Biochemist: A tyrosine stands out from a helix in the middle of this site, with several binder side chains gathered around it. It belongs to our target, a 30S ribosomal protein homolog from Bacillota.

The target sequence is: MELNKEIIKGHVESIILSLLQEKDLYGYEISKLIRENSKEAFEVKDGTLYVVLKRLEKLGLVISYWGDCKSGGGRRKYFKITEDGVNYLKEKKSEWEFLKSIMNIFLGGE

The starting minibinder, 73 residues long, is: GLERLKAIRAIVEAPKDKVEIAYNVTQDKYEEASKANSPAEAALLAKVKKLEKKLRPYEATVKELSDMIAALQ

The two are predicted to dock like this:
């Protein structure tokens, strides 16, 4: 079953923040985790992912830093969730739980 | 003034962000090509180096503007 892209679009930021709550990541890792955790039902293109990450940074929900480890290609940018990002995610989780409770009244079985 | 410096920094940050995104995407592709011993490895590395050279002046300008703003706060 294919997910409706317009429904998921409103949740991409929360998905990214949830992954960053576990550890600092760079863009490819985030893209890979999204594909793996959704069992390939959902993906975010690399360019789009970095655009969203930049927006999160400008909003103060994440910070970025260059990685010190070198492997032959140069530096790599890592992203870290901020306290504001954690608080934003907490609010989004509460909103999601409320939405589920309402939808279950009308769409859920007995 | 402070607000004018912030506006100038935002103007410089727009092209910096575009180049930086291109760099990050290309760097990720280069690393995957390197791990896979892909024939695209050399071309991707050349592109990474070109994008980094383009990115450096933007980073320097944004840093200079940020230092000036901090001095006024």
């Amino acid at each position: 079953m294919e997910l409706n892209k317009e429904i998921i679009k409103g949740h991409v930021e929360s998905i990214i923040l949830s992954l960053l709550q576990e550890k600092d990541l760079y863009g490819y890792e985030i893209s890979k985790l999204i594909r793996e955790n959704s069992k390939e039902a959902f993906e975010v293109k690399d360019g789009t992912l970095y655009v969203v990450l930049k927006r999160l940074e400008k909003l103060g929900l994440v910070i970025s830093y260059w990685g010190d480890c070198k492997s032959g290609g140069g530096r790599r940018k890592y992203f870290k969730i901020t306290e504001d990002g954690v608080n934003y995610l907490k609010e989004k989780k509460s909103e999601w739980e409320f939405l589920k409770s309402i939808m279950n009244i009308f769409l859920g079985g007995e | 003034g402070l607000e004018r410096l912030k506006a100038i920094r935002a103007i410089v940050e727009a092209p910096k962000d575009k180049v930086e995104i291109a760099y990050n995407v290309t760097q990720d592709k280069y690393e995957e090509a390197s791990k896979a011993n892909s024939p695209a490895e050399a071309a991707l590395l050349a592109k990474v180096k070109k994008l980094e050279k383009k990115l450096r002046p933007y980073e320097a300008t944004v840093k200079e503007l940020s230092d000036m703003i901090a001095a006024l706060q």

How do the two fit together?

Structural biologist: All the structures and binding outcomes here come from computation, not measurement. That tyrosine is the target's Tyr50, and the binder's first helix lies across it with Ile21, Asn24, Val25 and Asp28. Nearby, the target offers two more aromatic rings, Tyr28 and Trp66, a glycine-rich loop, and the positive charges of Lys54, Lys58, Arg75, Arg76 and Lys77. The binder's second helix reaches target Arg75 with two glutamates.

Biochemist: What happens with tyrosine in place of Asn24, on the binder's first helix?

Structural biologist: Predicted binding is much weaker. Asn24 rests against target Tyr50, whereas the mutant cannot be placed reliably on the target. A bulky ring probably has no room in this snug spot. The starting design remains our baseline, the best so far.

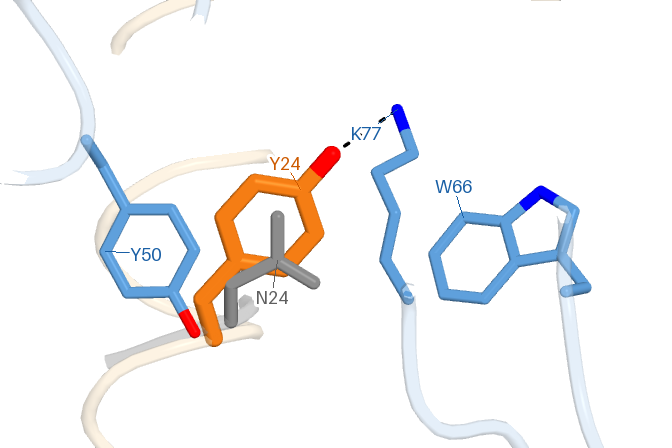
Tyrosine (orange) in place of binder Asn24 (gray), with target Tyr50, Trp66 and Lys77 in blue. The close-ups each come from a single predicted structure, whose polar contacts are dashed; some don't hold up in repeat predictions, and the text doesn't count them.

Biochemist: And leucine in place of Glu52, on the second helix?

Structural biologist: That change is predicted to be harmful. Glu52 forms a salt bridge with target Arg75, which the uncharged leucine only grazes. Elsewhere the binder picks up contacts with target Tyr26 and Cys69, but its Glu20 loses a bridge to target Lys54 and its packing against Lys77. The missing charge at 52 is a likely cause, and glutamate stays.

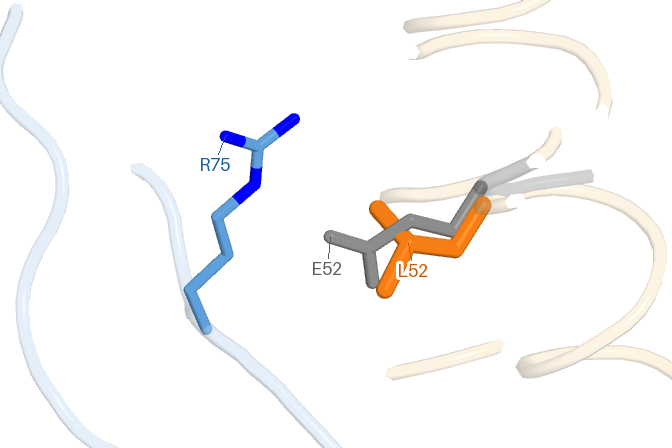
Leucine in place of binder Glu52, with target Arg75.

Biochemist: What about phenylalanine in place of Glu31, on the first helix?

Structural biologist: Predicted binding is about the same, so the baseline stands. Glu31 both lies against target Arg76 and pairs with its charge. Phenylalanine keeps only the packing, while binder Asp28 gains contact with target Tyr26. An aromatic face against arginine may make up for the lost salt bridge.

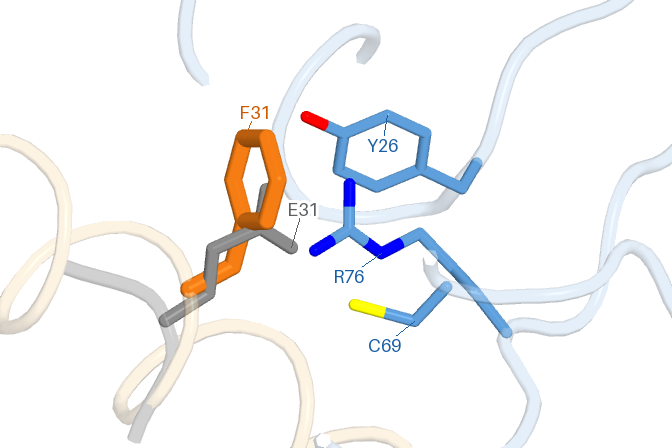
Phenylalanine in place of binder Glu31, with target Tyr26, Cys69 and Arg76.

Biochemist: Suppose the same helix has arginine in place of Lys16.

Structural biologist: It is predicted to be harmless, but brings no gain and is not kept. Either side chain puts a positive charge close to target Lys54, so any repulsion presumably persists.

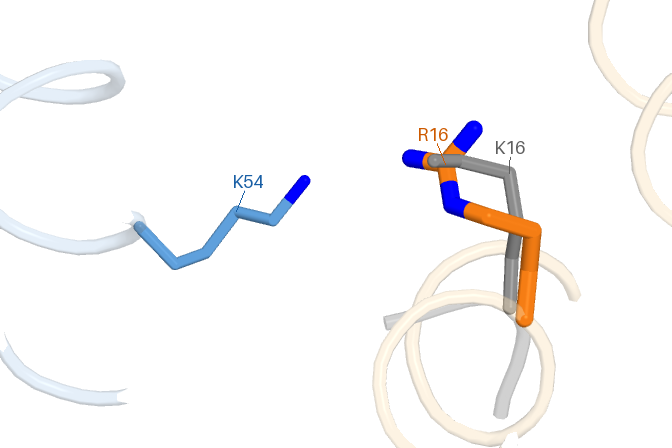
Arginine in place of binder Lys16, with target Lys54.

Biochemist: How does the mutant with aspartate in place of Glu52 fare?

Structural biologist: Predicted binding is stronger, and this becomes the baseline. Aspartate keeps the salt bridge to target Arg75 with a side chain one carbon shorter. Binder Arg56 now also lies against that arginine, binder Glu59 hydrogen bonds to target Trp66, and binder Glu31 meets target Tyr28. Taken with the leucine mutant, this suggests that the charge matters and that a shorter reach lets the second helix settle closer.

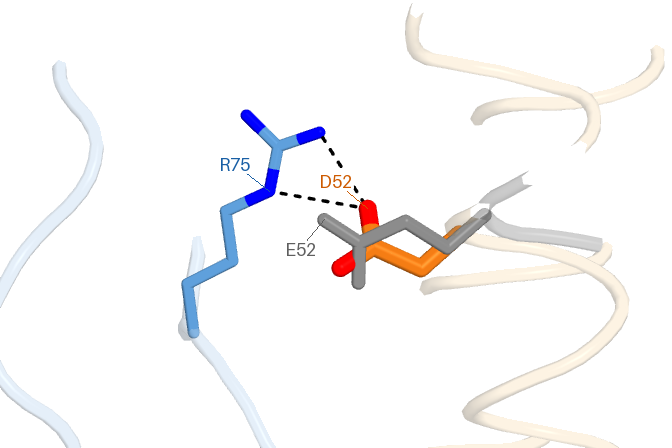
Aspartate in place of binder Glu52, with target Arg75.

Biochemist: With Asp52 carried forward, what does leucine in place of Glu20 do?

Structural biologist: It makes predicted binding much weaker. From the first helix, Glu20 forms salt bridges with target Lys54 and Lys77 and leans on Trp66. Leucine touches target Trp66 and Arg75 but can pair with neither lysine. The binder also loses its bridge to target Lys58 and its contact with Val51, though it gains a bridge to Arg76. Hydrophobic contact seems a poor substitute for the acid here.

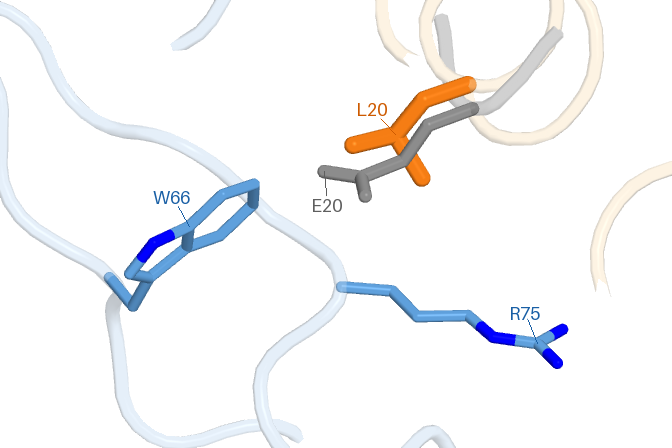
Leucine in place of binder Glu20, with target Trp66 and Arg75 and the old binder overlaid on the new pose.

Biochemist: And proline in place of Ala22, further along that helix?

Structural biologist: Predicted binding is weaker. Neither residue makes lasting contact with the target, yet binder Glu20 loses its bridge to target Lys54, and binder Gln27 and Glu31 each lose a hydrogen bond. Proline lacks the backbone hydrogen a helix relies on, so it probably distorts the frame that holds those side chains.

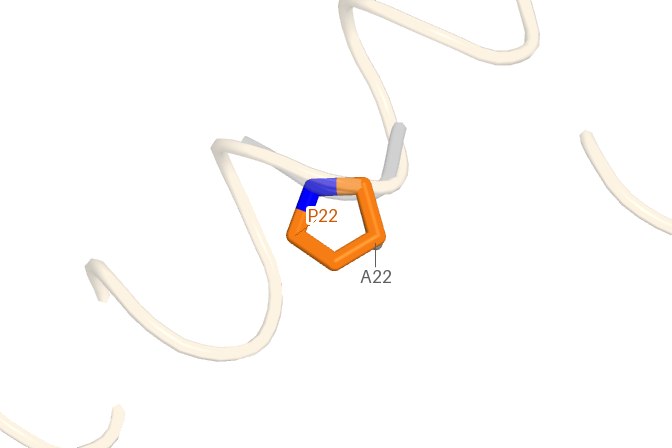
Proline in place of binder Ala22, with no target residue near enough to draw.

Biochemist: What of serine in place of Gly1, at the binder's amino terminus?

Structural biologist: Predicted binding is essentially unchanged. Neither glycine nor serine engages the target steadily from this loop position, and the baseline keeps glycine.

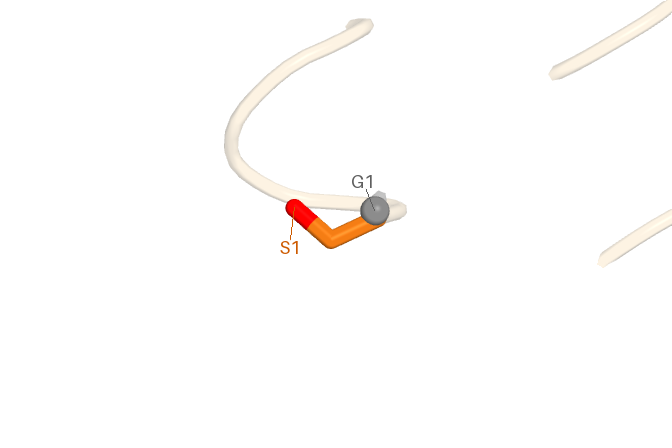
Serine in place of binder Gly1, with no target residue close enough to show.

Biochemist: Back on the first helix, how about histidine in place of Glu20?

Structural biologist: That is predicted to be very harmful. The mutant has no dependable bound arrangement, so there are no new contacts to describe. Histidine, like leucine, offers no negative charge to target Lys54 and Lys77, which supports the inference that this position needs an acid.

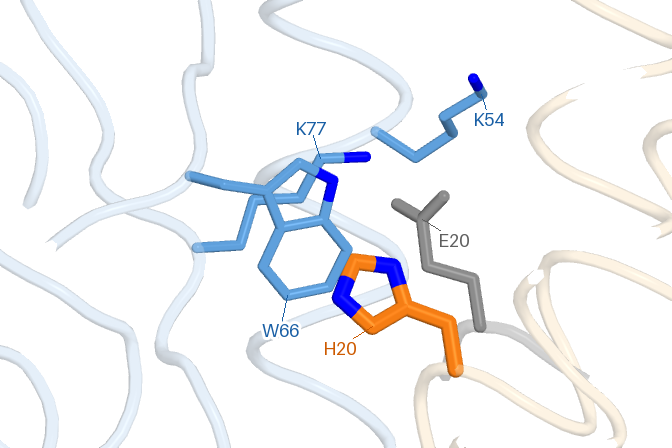
Histidine in place of binder Glu20, with target Lys54, Trp66 and Lys77.

Biochemist: What does tryptophan in place of Gln27 do, two turns further on?

Structural biologist: Predicted binding is weaker. Gln27 hydrogen bonds to the backbone of target Gly74 and Arg75. Tryptophan trades those bonds for packing against target Cys69, Gly74 and Arg76. Binder Asp28 also loses its bond to the backbone of target Tyr28, and binder Tyr30 leaves target Gly73. The exposed backbone of this loop may suit a flexible hydrogen bond donor better than a rigid ring.

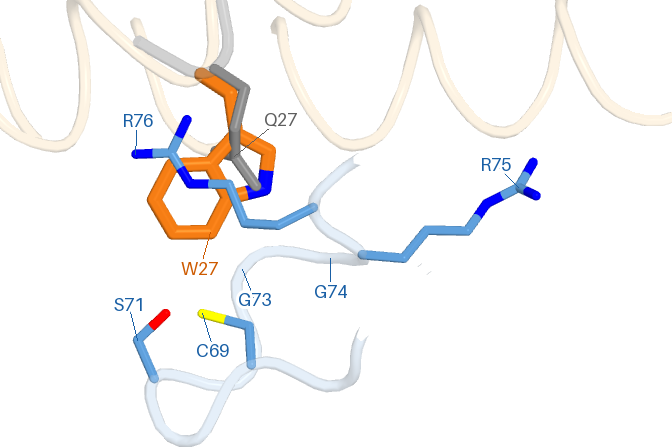
Tryptophan in place of binder Gln27, with target Cys69, Ser71 and Gly73 through Arg76.

Biochemist: And aspartate in place of Glu59, on the second helix?

Structural biologist: This shortening is predicted to be harmful. The salt bridge to target Arg75 survives, but the hydrogen bond to target Trp66 goes, as does binder Arg56's packing against Arg75. New contacts with target Arg76 apparently do not compensate. Position 59 seems to need glutamate's length to reach both partners.

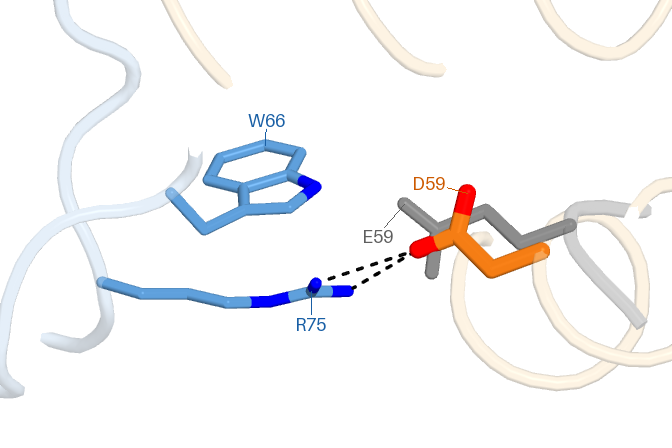
Aspartate in place of binder Glu59, with target Trp66 and Arg75.

Biochemist: On that same helix, what about methionine in place of Val48?

Structural biologist: Predicted binding stays level, and valine remains. Methionine settles against target Gly73, which valine only brushes, and binder Gln27 gains contact with target Arg76. Meanwhile binder Asp28 loses its bond to the backbone of target Tyr28, so the gains and the loss may cancel.

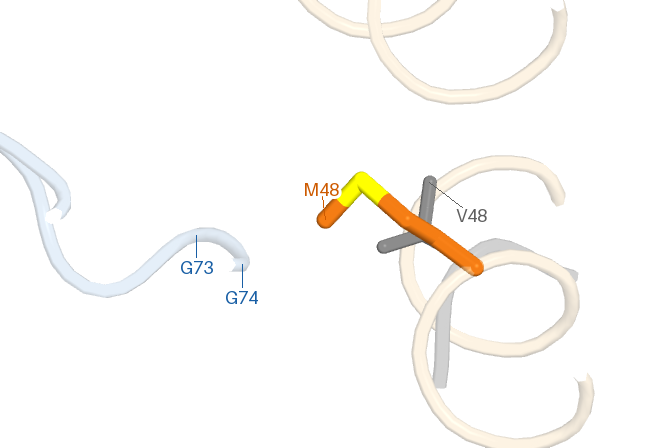
Methionine in place of binder Val48, with target Gly73 and Gly74.

Biochemist: How does alanine in place of Asp17, on the first helix, turn out?

Structural biologist: It is predicted to be harmless, though it is not carried forward. Asp17 forms salt bridges with target Lys54 and Lys58, while alanine scarcely reaches Lys54. Binder Glu20 also loses its bridge to that lysine, and binder Ile21 slips off target Val51. However, binder Lys16 is no longer close to target Lys54, and relief of that repulsion may offset the losses.

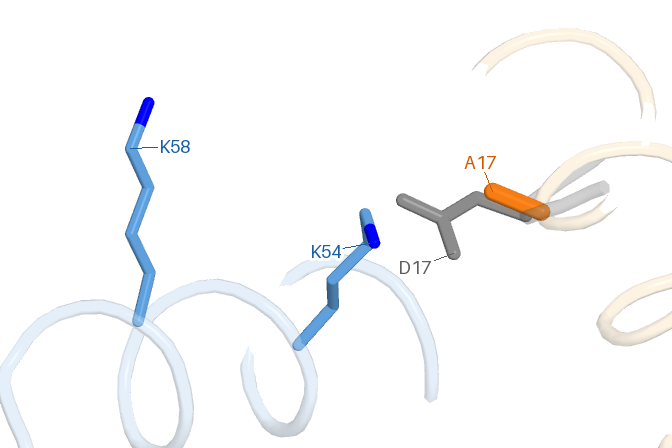
Alanine in place of binder Asp17, with target Lys54 and Lys58.

Biochemist: And methionine in place of Ile21, one turn along?

Structural biologist: Predicted binding is much the same, so isoleucine stays. It sits against target Tyr50 and Val51, whereas methionine only skims those two and Gly47. The bridges from binder Asp17 to target Lys58 and from binder Glu20 to target Lys54 also disappear. The contacts do not explain why this is tolerated.

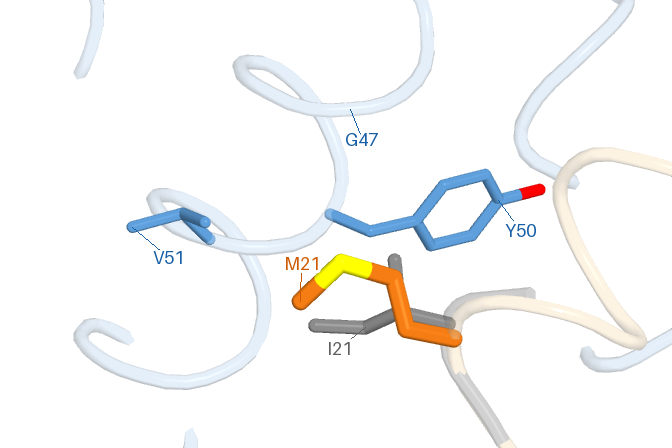
Methionine in place of binder Ile21, with target Gly47, Tyr50 and Val51.

Biochemist: What follows from tryptophan in place of Tyr23, also on the first helix?

Structural biologist: Weaker predicted binding. Both rings lie against target Trp66 and Arg75, but only tyrosine hydrogen bonds to the Arg75 backbone. Binder Leu55 and Glu59 lose their hold on target Trp66, and the bond to the target's Tyr28 backbone goes, although contacts with Arg76 increase. The larger ring plausibly both forfeits a hydroxyl bond and crowds its neighbours.

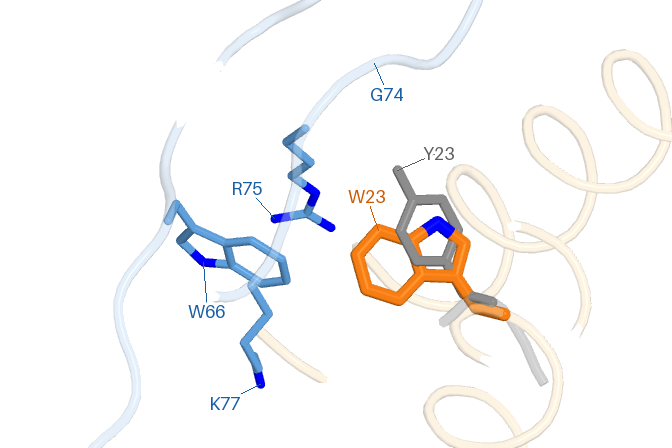
Tryptophan in place of binder Tyr23, with target Trp66, Gly74, Arg75 and Lys77.

Biochemist: What about arginine in place of Gln27?

Structural biologist: The change is predicted to be helpful, and it joins Asp52 in the baseline. Where glutamine bonds to the backbone of target Gly74 and Arg75, arginine bonds to that of Gly73 and Gly74 and lies along both glycines. Binder Lys35 also gains contact with target Tyr28. Unlike tryptophan, arginine combines packing with backbone hydrogen bonds, which seems to outweigh the nearby positive charge of target Arg76.

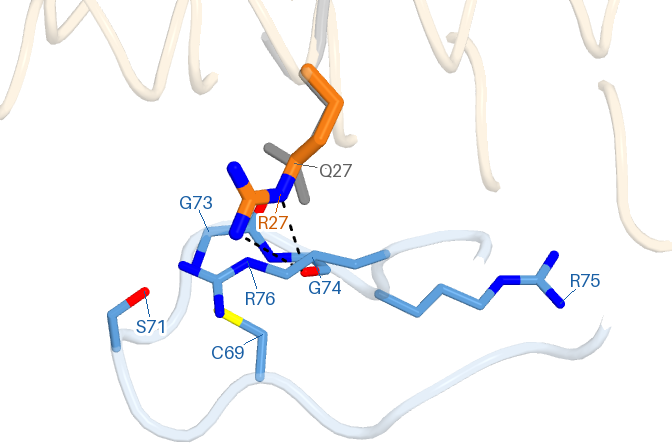
Arginine in place of binder Gln27, with target Cys69, Ser71 and Gly73 through Arg76.

Biochemist: And on that baseline, glutamate in place of Asp17?

Structural biologist: Predicted binding is much weaker. Glutamate still touches target Lys54 but bridges to neither it nor Lys58, and binder Lys16 is no longer near Lys54. Alanine gives up the same bridges harmlessly, so their loss alone cannot explain this. The longer acid may fit poorly here, but the contacts leave the cause open.

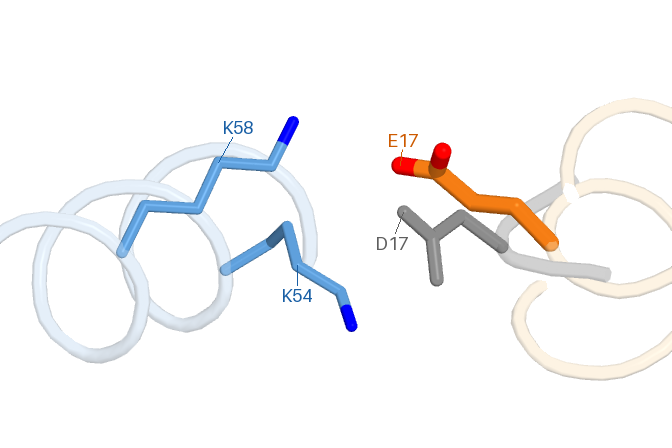
Glutamate in place of binder Asp17, with target Lys54 and Lys58.

Biochemist: Which design comes out best overall?

Structural biologist: The one with aspartate in place of Glu52 and arginine in place of Gln27. Its predicted binding is much stronger than the starting design's, and its interface is modelled with confidence.

Its sequence is: GLERLKAIRAIVEAPKDKVEIAYNVTRDKYEEASKANSPAEAALLAKVKKLDKKLRPYEATVKELSDMIAALQ

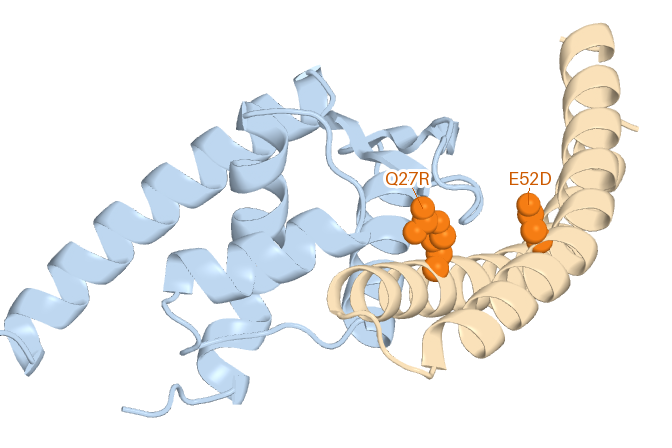
The whole final complex, with the target pale blue, the binder pale orange, and binder Arg27 and Asp52 as orange spheres.

Biochemist: So what does this target want from a binder?

Structural biologist: The predictions favor acids of particular lengths facing its positive charges: binder glutamate at 20 for target Lys54 and Lys77, aspartate at 52 for Arg75, and glutamate at 59 for both Arg75 and Trp66. They also favor side chains that pack while bonding to the target's loop backbone, namely tyrosine at 23 and arginine at 27, along with a compact asparagine at 24 against target Tyr50.

Binder positions 1, 16, 21, 31 and 48 each tolerate the one change tried, and 17 accepts aspartate or alanine. The predictions argue against glutamate at 17, removing the charge at 20 or 52, shortening the acid at 59, proline at 22 within the first helix, tyrosine at 24, and tryptophan at 23 or 27.